# Nanobody mutations at the surface of a bacterial GNAT family acetyltransferase

This site on a bacterial GNAT family acetyltransferase poses a mixed chemical problem. Acidic side chains and exposed backbone groups lie beside aromatic and aliphatic residues, so a binder has to cover nonpolar surface while satisfying the polar groups it shields from water. The binder here is a nanobody (VHH). All structures and binding outcomes below come from computation, and none has been measured.

Target sequence: MLTRADFLSLNFVAKEDFTGSYKGMRFMLHKEVAEEEKKLKVYVWGEPFCFDATPDDQKLSELFAFSEEGLAQAIDWMNERYVLVHSREESTRD

Starting nanobody: QVQLQESGGGLVQAGGSLRLSCAASGHTSSLNIMGWFRQAPGKEREFVGAILLRSGVKSYADSVKDRFTISRDNAKNTVYLEMNNLKPEDTAVYYCAASKSPTMADFTPENIDYWGQGTQVTVSS

The predicted pose of the binder on its target:
């Protein structure tokens, strides 16, 4: 399972997108500025293609607070979604 | 205590590929993170990518995320950087880095425990 130790600091995400992978799931953490507040936009999708090469309907995303509490919620969400992206990769890809 | 040896650098045309290797020797059981930084002339050393050795989580800087891949030999203390679709702005000295910290947020130049000697990558147009 993913844990906080697996992730770069929010200071890094504040400066640039943080992209990575975990056991056949790819992810991207993005700082999105909505009116009045910073948000943490998190995307997950299945291997083997990068963000731009993966169709939008094969990517899951969610918004969280741009804070350690929001990141903790994002990590929980990513772990919950892992089964969904892994199951799609199992059935149809390659 | 730990030595890191890079190899695989060289001169390549834009659009080409290279594979860098970093072999760790010595007291390698203390390592939790291995990865890559790079330094272009006149610039500061910047994060390229890393792998957490226990979880297998891989992380990349935005500038390389779709073109570079980190991998690891499960049986050895060797980490690879596969670089594809290389661009002139990828020209830099590439440094292998290793950390005893288990926490990716600590994987920064000031907290790195071990550095390699560096290997030059030059991408010509």
């Amino acid at each position: 399972m993913l844990t906080r130790a697996d992730f770069l600091s929010l200071n890094f995400v504040a400066k640039e997108d943080f992209t990575g992978s975990y056991k056949g799931m790819r992810f991207m953490l993005h700082k999105e500025v909505a009116e009045e507040e910073k948000k943490l936009k998190v995307y997950v999708w299945g291997e083997p293609f990068c963000f731009d090469a993966t169709p939008d309907d094969q990517k899951l995303s969610e918004l969280f607070a741009f804070s350690e509490e929001g990141l903790a919620q994002a990590i929980d969400w990513m772990n919950e979604r892992y089964v969904l992206v892994h199951s799609r990769e199992e059935s149809t890809r390659d | 205590q730990v030595q890191l040896q890079e190899s695989g650098g060289g001169l390549v045309q834009a659009g080409g590929s290279l594979r860098l290797s970093c072999a760790a020797s010595g007291h390698t059981s203390s390592l939790n993170i291995m990865g890559w930084f790079r330094q272009a002339p006149g610039k500061e050393r910047e994060f390229v990518g890393a792998i957490l050795l226990r979880s297998g989580v891989k992380s990349y800087a935005d500038s390389v995320k779709d073109r570079f891949t980190i991998s690891r030999d499960n049986a050895k203390n060797t980490v690879y950087l596969e670089m594809n679709n290389l661009k002139p702005e990828d020209t830099a000295v590439y440094y292998c880095a290793a950390s005893k910290s288990p926490t990716m947020a600590d994987f920064t130049p000031e907290n790195i425990d071990y550095w390699g000697q560096g290997t030059q990558v030059t991408v010509s147009s």

Numbering is sequential along each chain and follows no antibody scheme. In the starting model, the nanobody's CDR2 loop and adjoining framework meet target Asp6 and the strand from Phe18 to Tyr22, while its CDR3 loop runs along target Ala5 to Ser9. Each round mutates the reference, meaning the best design so far, and is compared with it.

## Round 1: L52F

L52F, in CDR2, is predicted to be severely damaging. Binder Leu52 rests against target Asp6, whereas the phenylalanine variant cannot be placed reliably on the target. A rigid aromatic ring may be too bulky for the space beside this carboxylate.

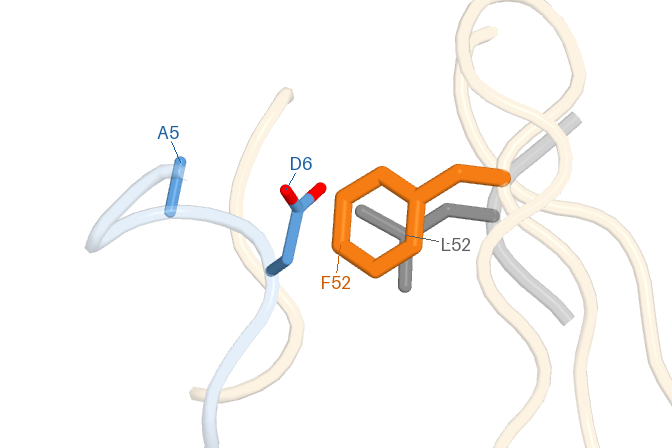
L52F is shown with the old side chain in gray, the new one in orange, and target Ala5 and Asp6 in blue. Only one of the repeated predictions is pictured each time, with dashes for its possible hydrogen bonds; the text follows the consensus of the predictions, so the two can differ.

## Round 2: S59Y

With S59Y, also in CDR2, predicted affinity is far lower. Binder Ser59 touches target Phe18, but tyrosine yields no dependable model of the complex. Although an aromatic neighbor can favor another ring, tyrosine is probably too large and inflexible here.

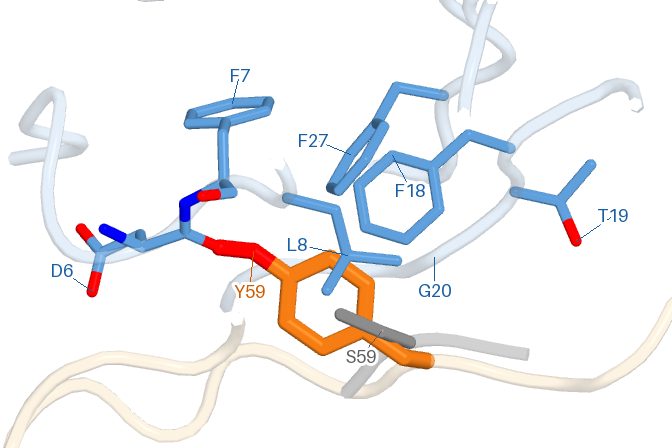
S59Y appears with target residues including Phe7, Leu8, Phe18 and Phe27.

## Round 3: S55L

The CDR2 mutation S55L is far inferior by the score. Binder Ser55 hydrogen-bonds to target Asp6, and with leucine the binding mode becomes uncertain. A hydroxyl is a natural partner for a carboxylate, so its loss is a plausible cause.

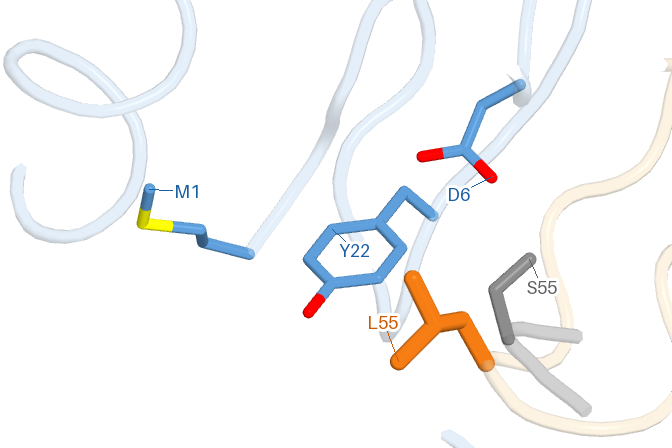
S55L is drawn with target Met1, Asp6 and Tyr22.

## Round 4: K58F

K58F, in CDR2, is predicted to be strongly advantageous and becomes the reference. Both lysine and phenylalanine make a backbone-to-backbone hydrogen bond with target Ser21. Elsewhere, binder Leu52 and Thr103 gain contact with target Ala5, and binder Asp62 pairs its backbone with that of target Asp17, while binder Ala105 loses touch with target Ser9. The contacts of position 58 itself do not explain the gain, which may reflect a change in how the nanobody sits.

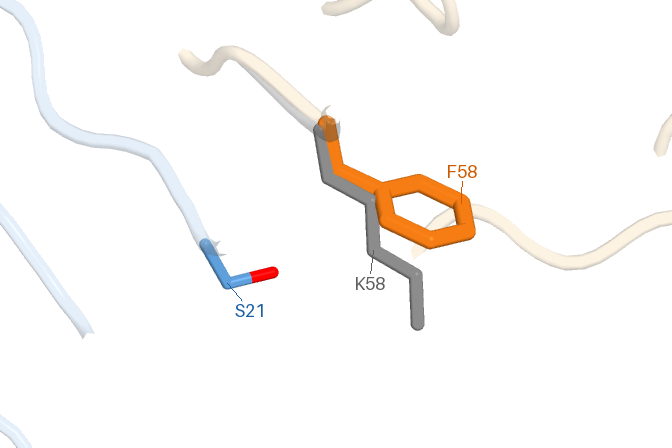
K58F is shown beside target Ser21.

## Round 5: V57L

Predicted affinity is much lower when V57L is added. In the reference, Val57 of CDR2 nestles among target Leu2, Asp6, Tyr22 and Phe27, but the leucine variant has no reliable placement. Both residues are hydrophobic, which suggests that the shorter, β-branched shape of valine matters.

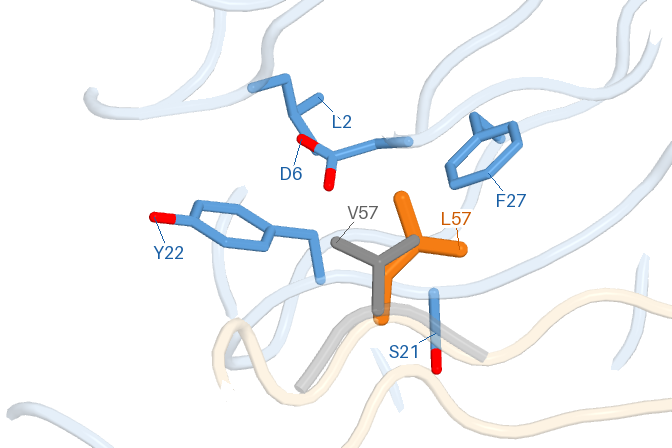
V57L appears with target Leu2, Asp6, Ser21, Tyr22 and Phe27.

## Round 6: S55A

S55A is predicted to be highly damaging. It removes the hydroxyl that binder Ser55 offers to target Asp6, and the complex is no longer modelled with confidence. Since small alanine fails as leucine does, the missing hydrogen bond is a likelier explanation than crowding.

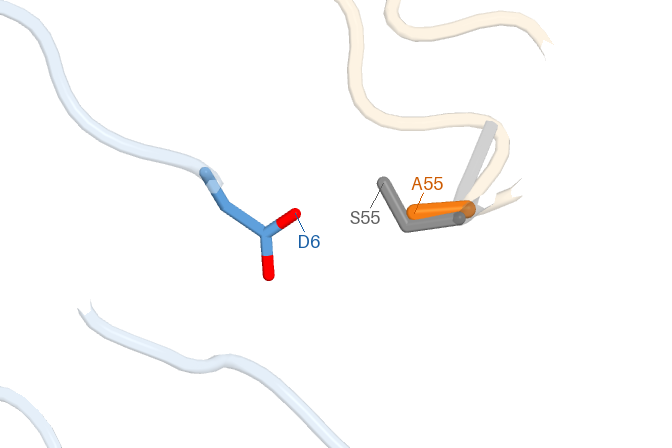
S55A is drawn next to target Asp6.

## Round 7: T103S

T103S, in CDR3, is predicted to be tolerated, with essentially no change, and is not carried forward. Serine keeps the contact that threonine makes with target Ala5, and binder Ala105 again reaches target Ser9. The threonine methyl group therefore seems to contribute little.

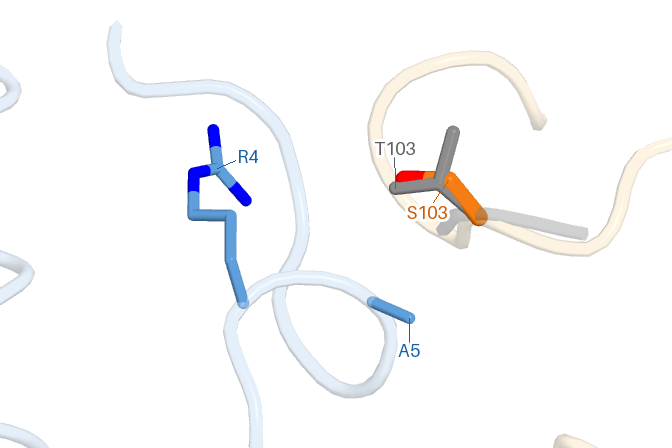
T103S is shown with target Arg4 and Ala5.

## Round 8: S59Q

By the score, S59Q is far inferior to the reference. Where binder Ser59 touches target Phe18, glutamine hydrogen-bonds to the backbone of target Asp6 and lies against Phe7, Leu8 and Phe27. Binder Phe47 also gains contact with target Phe18, and binder Thr108 with target Phe12. These added contacts do not account for the result. Burying a polar amide among hydrophobic side chains may cost more than the hydrogen bond returns.

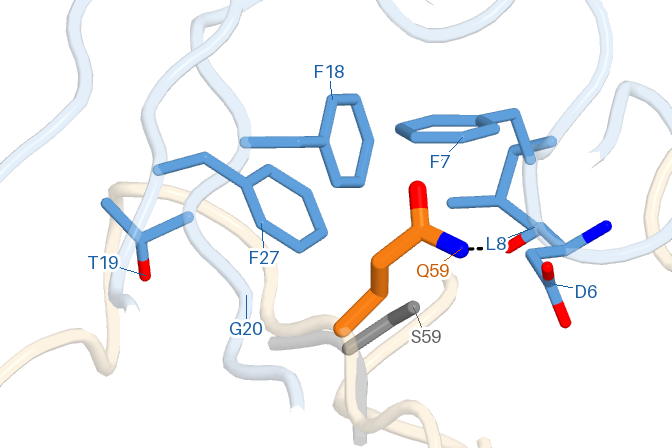
S59Q appears among target residues including Asp6, Phe7, Leu8, Phe18 and Phe27.

## Round 9: S59K

S59K gives a far lower predicted affinity. The serine's contact with target Phe18 gives way to a complex too uncertain to interpret. Lysine would bring a charge into largely nonpolar surroundings, where stripping away its water is likely to be costly.

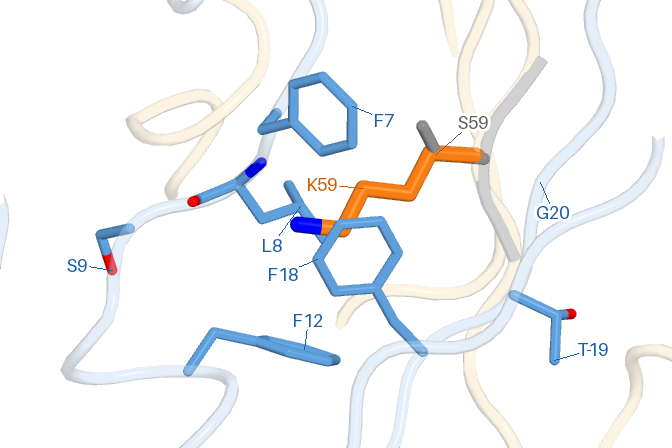
The S59K variant is laid onto the earlier design's pose, with target residues including Phe7, Leu8, Phe12 and Phe18.

## Round 10: G56L

G56L, in CDR2, is predicted to be damaging. Glycine and leucine alike only graze target Ser21. Binder Leu52 loses contact with target Ala5, while binder Ala105 gains it with target Ser9. The added side chain finds almost nothing to cover, and the loop may depend on backbone angles that glycine adopts more easily.

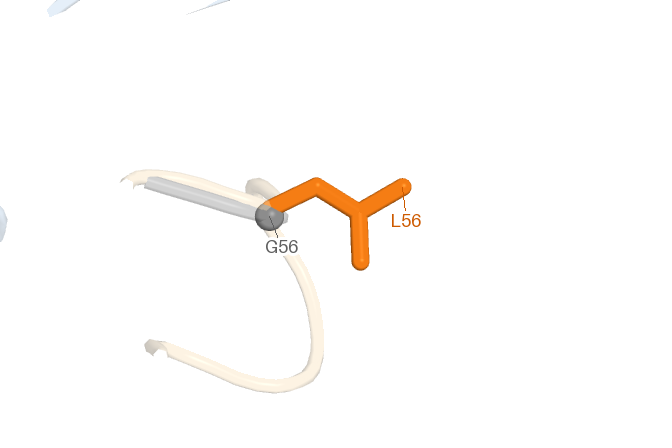
G56L is shown alone, with no target residue close enough to be drawn.

## Round 11: M104L

The CDR3 mutation M104L is greatly inferior by the score. Like methionine, leucine forms a backbone hydrogen bond with target Ala5 and lies against Asp6, Phe7 and Leu8. However, binder Leu52 parts from target Ala5 and binder Ser59 from target Phe18, although binder Ala105 picks up target Ser9. Branched leucine may fit less well than flexible methionine and displace its neighbors, but the contacts only partly explain so large a drop.

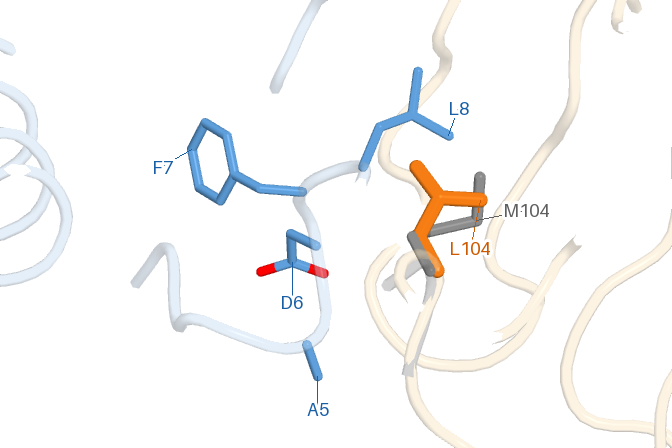
M104L is drawn with target Ala5, Asp6, Phe7 and Leu8.

## Round 12: T103I

With T103I, predicted affinity is lower. Binder Thr103 sits against target Ala5, which isoleucine scarcely reaches. Binder Leu52 also loses that alanine, while binder Ala105 gains target Ser9. Given that serine is tolerated, this position appears to suit a small polar residue better than a larger hydrophobic one.

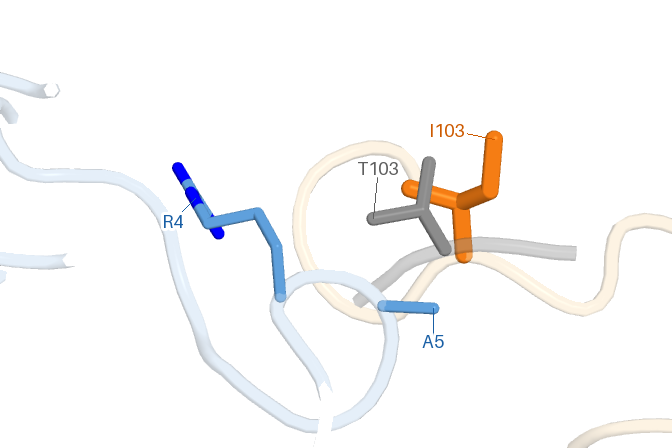
T103I appears beside target Arg4 and Ala5.

## Round 13: V57P

V57P is predicted to be very damaging. Binder Val57 contacts target Leu2, Asp6, Tyr22 and Phe27, and no credible bound arrangement emerges with proline. Proline restricts the backbone and lacks an amide hydrogen, so it may both spoil this fit and distort the adjacent segment that pairs with the target strand.

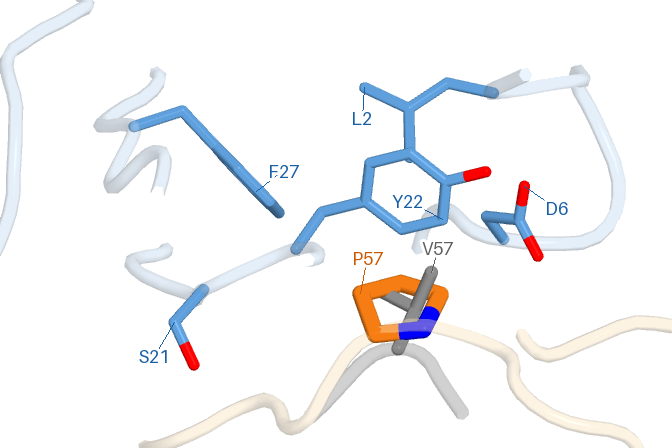
V57P is shown with target Leu2, Asp6, Ser21, Tyr22 and Phe27.

## Round 14: A105G

A105G, in CDR3, is inferior by the score. The backbone hydrogen bond to target Phe7 survives, but binder Leu52 and Thr103 both lose contact with target Ala5. Glycine allows more backbone freedom than alanine, and a looser loop could explain these losses nearby.

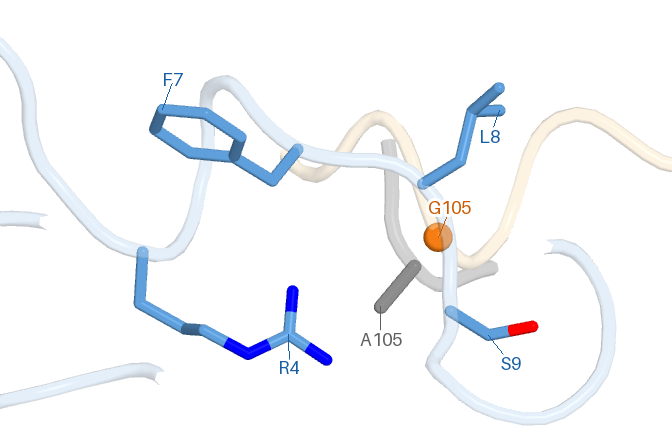
A105G is drawn with target Arg4, Phe7, Leu8 and Ser9.

## Round 15: S59L

Predicted affinity is higher with S59L, which joins K58F in the reference. Serine touches only target Phe18, whereas leucine reaches Phe7, Leu8, Phe18 and Phe27, although binder Val57 gives up its own contact with Phe27. Leucine probably fills this hydrophobic hollow without the bulk of tyrosine, the polarity of glutamine or the charge of lysine.

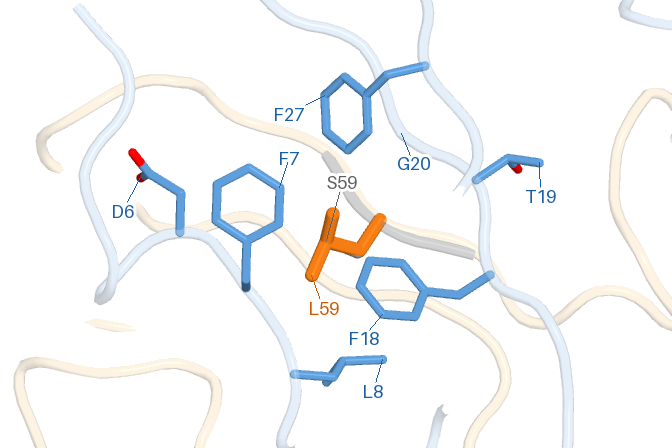
S59L appears with target residues including Phe7, Leu8, Phe18 and Phe27.

## Round 16: V57F

V57F is far inferior by the score to the updated reference. Binder Val57 now lies against target Asp6 and Tyr22, and phenylalanine leaves the nanobody without a convincing position on the target. Together with the leucine and proline results, this suggests a tight space matched to the shape of valine.

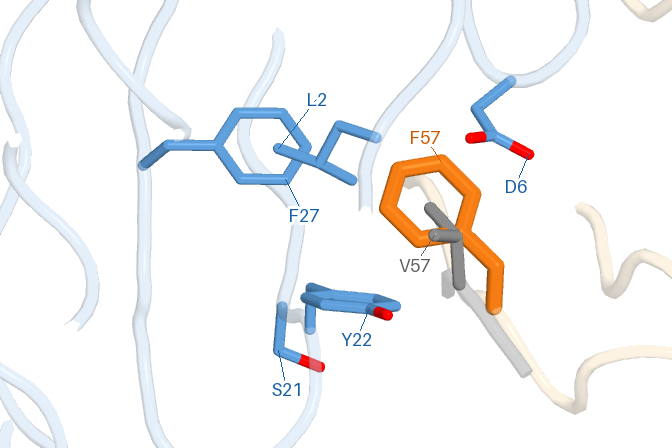
V57F is shown with target Leu2, Asp6, Ser21, Tyr22 and Phe27.

## Round 17: L52N

L52N is predicted to be advantageous and is kept. Binder Leu52 rests against target Ala5 and Asp6, while asparagine instead hydrogen-bonds to Asp6. Asparagine is similarly branched but carries an amide donor, which probably suits this acidic residue better than the nonpolar side chain of either leucine or phenylalanine.

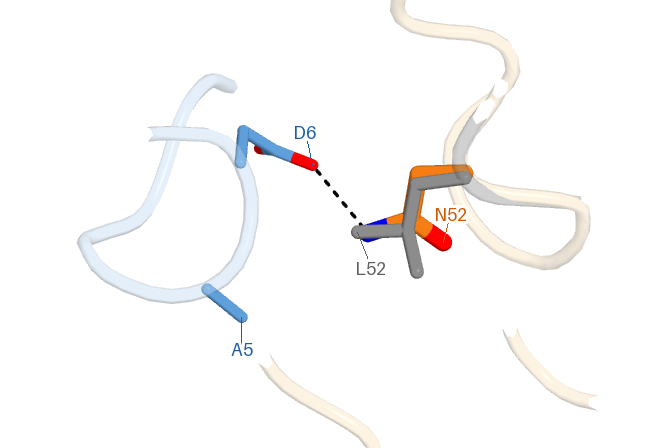
L52N is drawn beside target Ala5 and Asp6.

## The resulting design

The best design overall is L52N+K58F+S59L, with all its mutations in CDR2. Its predicted affinity is far higher than that of the starting nanobody, and its interface is modelled with confidence.

Final sequence: QVQLQESGGGLVQAGGSLRLSCAASGHTSSLNIMGWFRQAPGKEREFVGAINLRSGVFLYADSVKDRFTISRDNAKNTVYLEMNNLKPEDTAVYYCAASKSPTMADFTPENIDYWGQGTQVTVSS

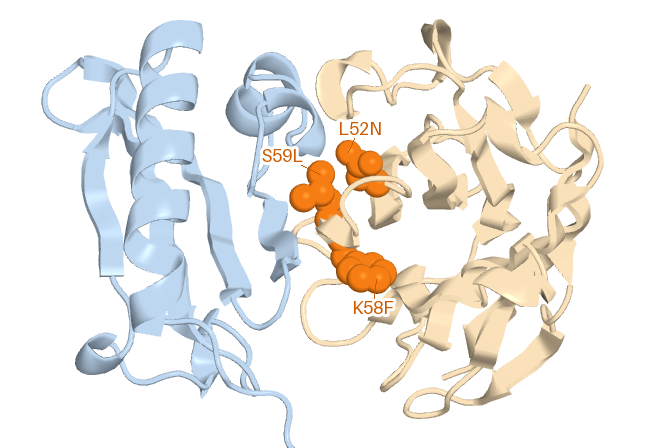
The whole final complex is shown with the target in pale blue, the binder in pale orange and the side chains of L52N+K58F+S59L as orange spheres.

## What this target wants from a binder

The predictions favor an interface built on backbone hydrogen bonds. Binder Phe58, Tyr60 and Asp62 pair with target Ser21, Thr19 and Asp17, respectively, while binder Met104 and Ala105 pair with target Ala5 and Phe7. Phenylalanine is strongly preferred to lysine at binder position 58, although no direct side-chain contact explains why.

Around target Asp6, the models favor compact hydrogen-bond donors, namely binder Asn52 and Ser55. Against target Leu8, Phe18 and Phe27, they favor a medium-sized aliphatic residue, binder Leu59, with framework Phe47 covering target Leu8 and Phe12 nearby. Shape appears decisive at binder Val57 and Met104, where even a change to leucine is predicted to be severely damaging. Binder position 103 accepts threonine or serine, and Gly56 and Ala105 are each preferred to the alternative tried.

The predictions argue against aromatic rings at binder positions 52, 57 and 59, long polar or charged side chains at 59, and loss of the hydroxyl at 55. They also disfavor proline at 57, glycine at 105, and added hydrophobic bulk at 56 or 103, where it finds little target surface to cover.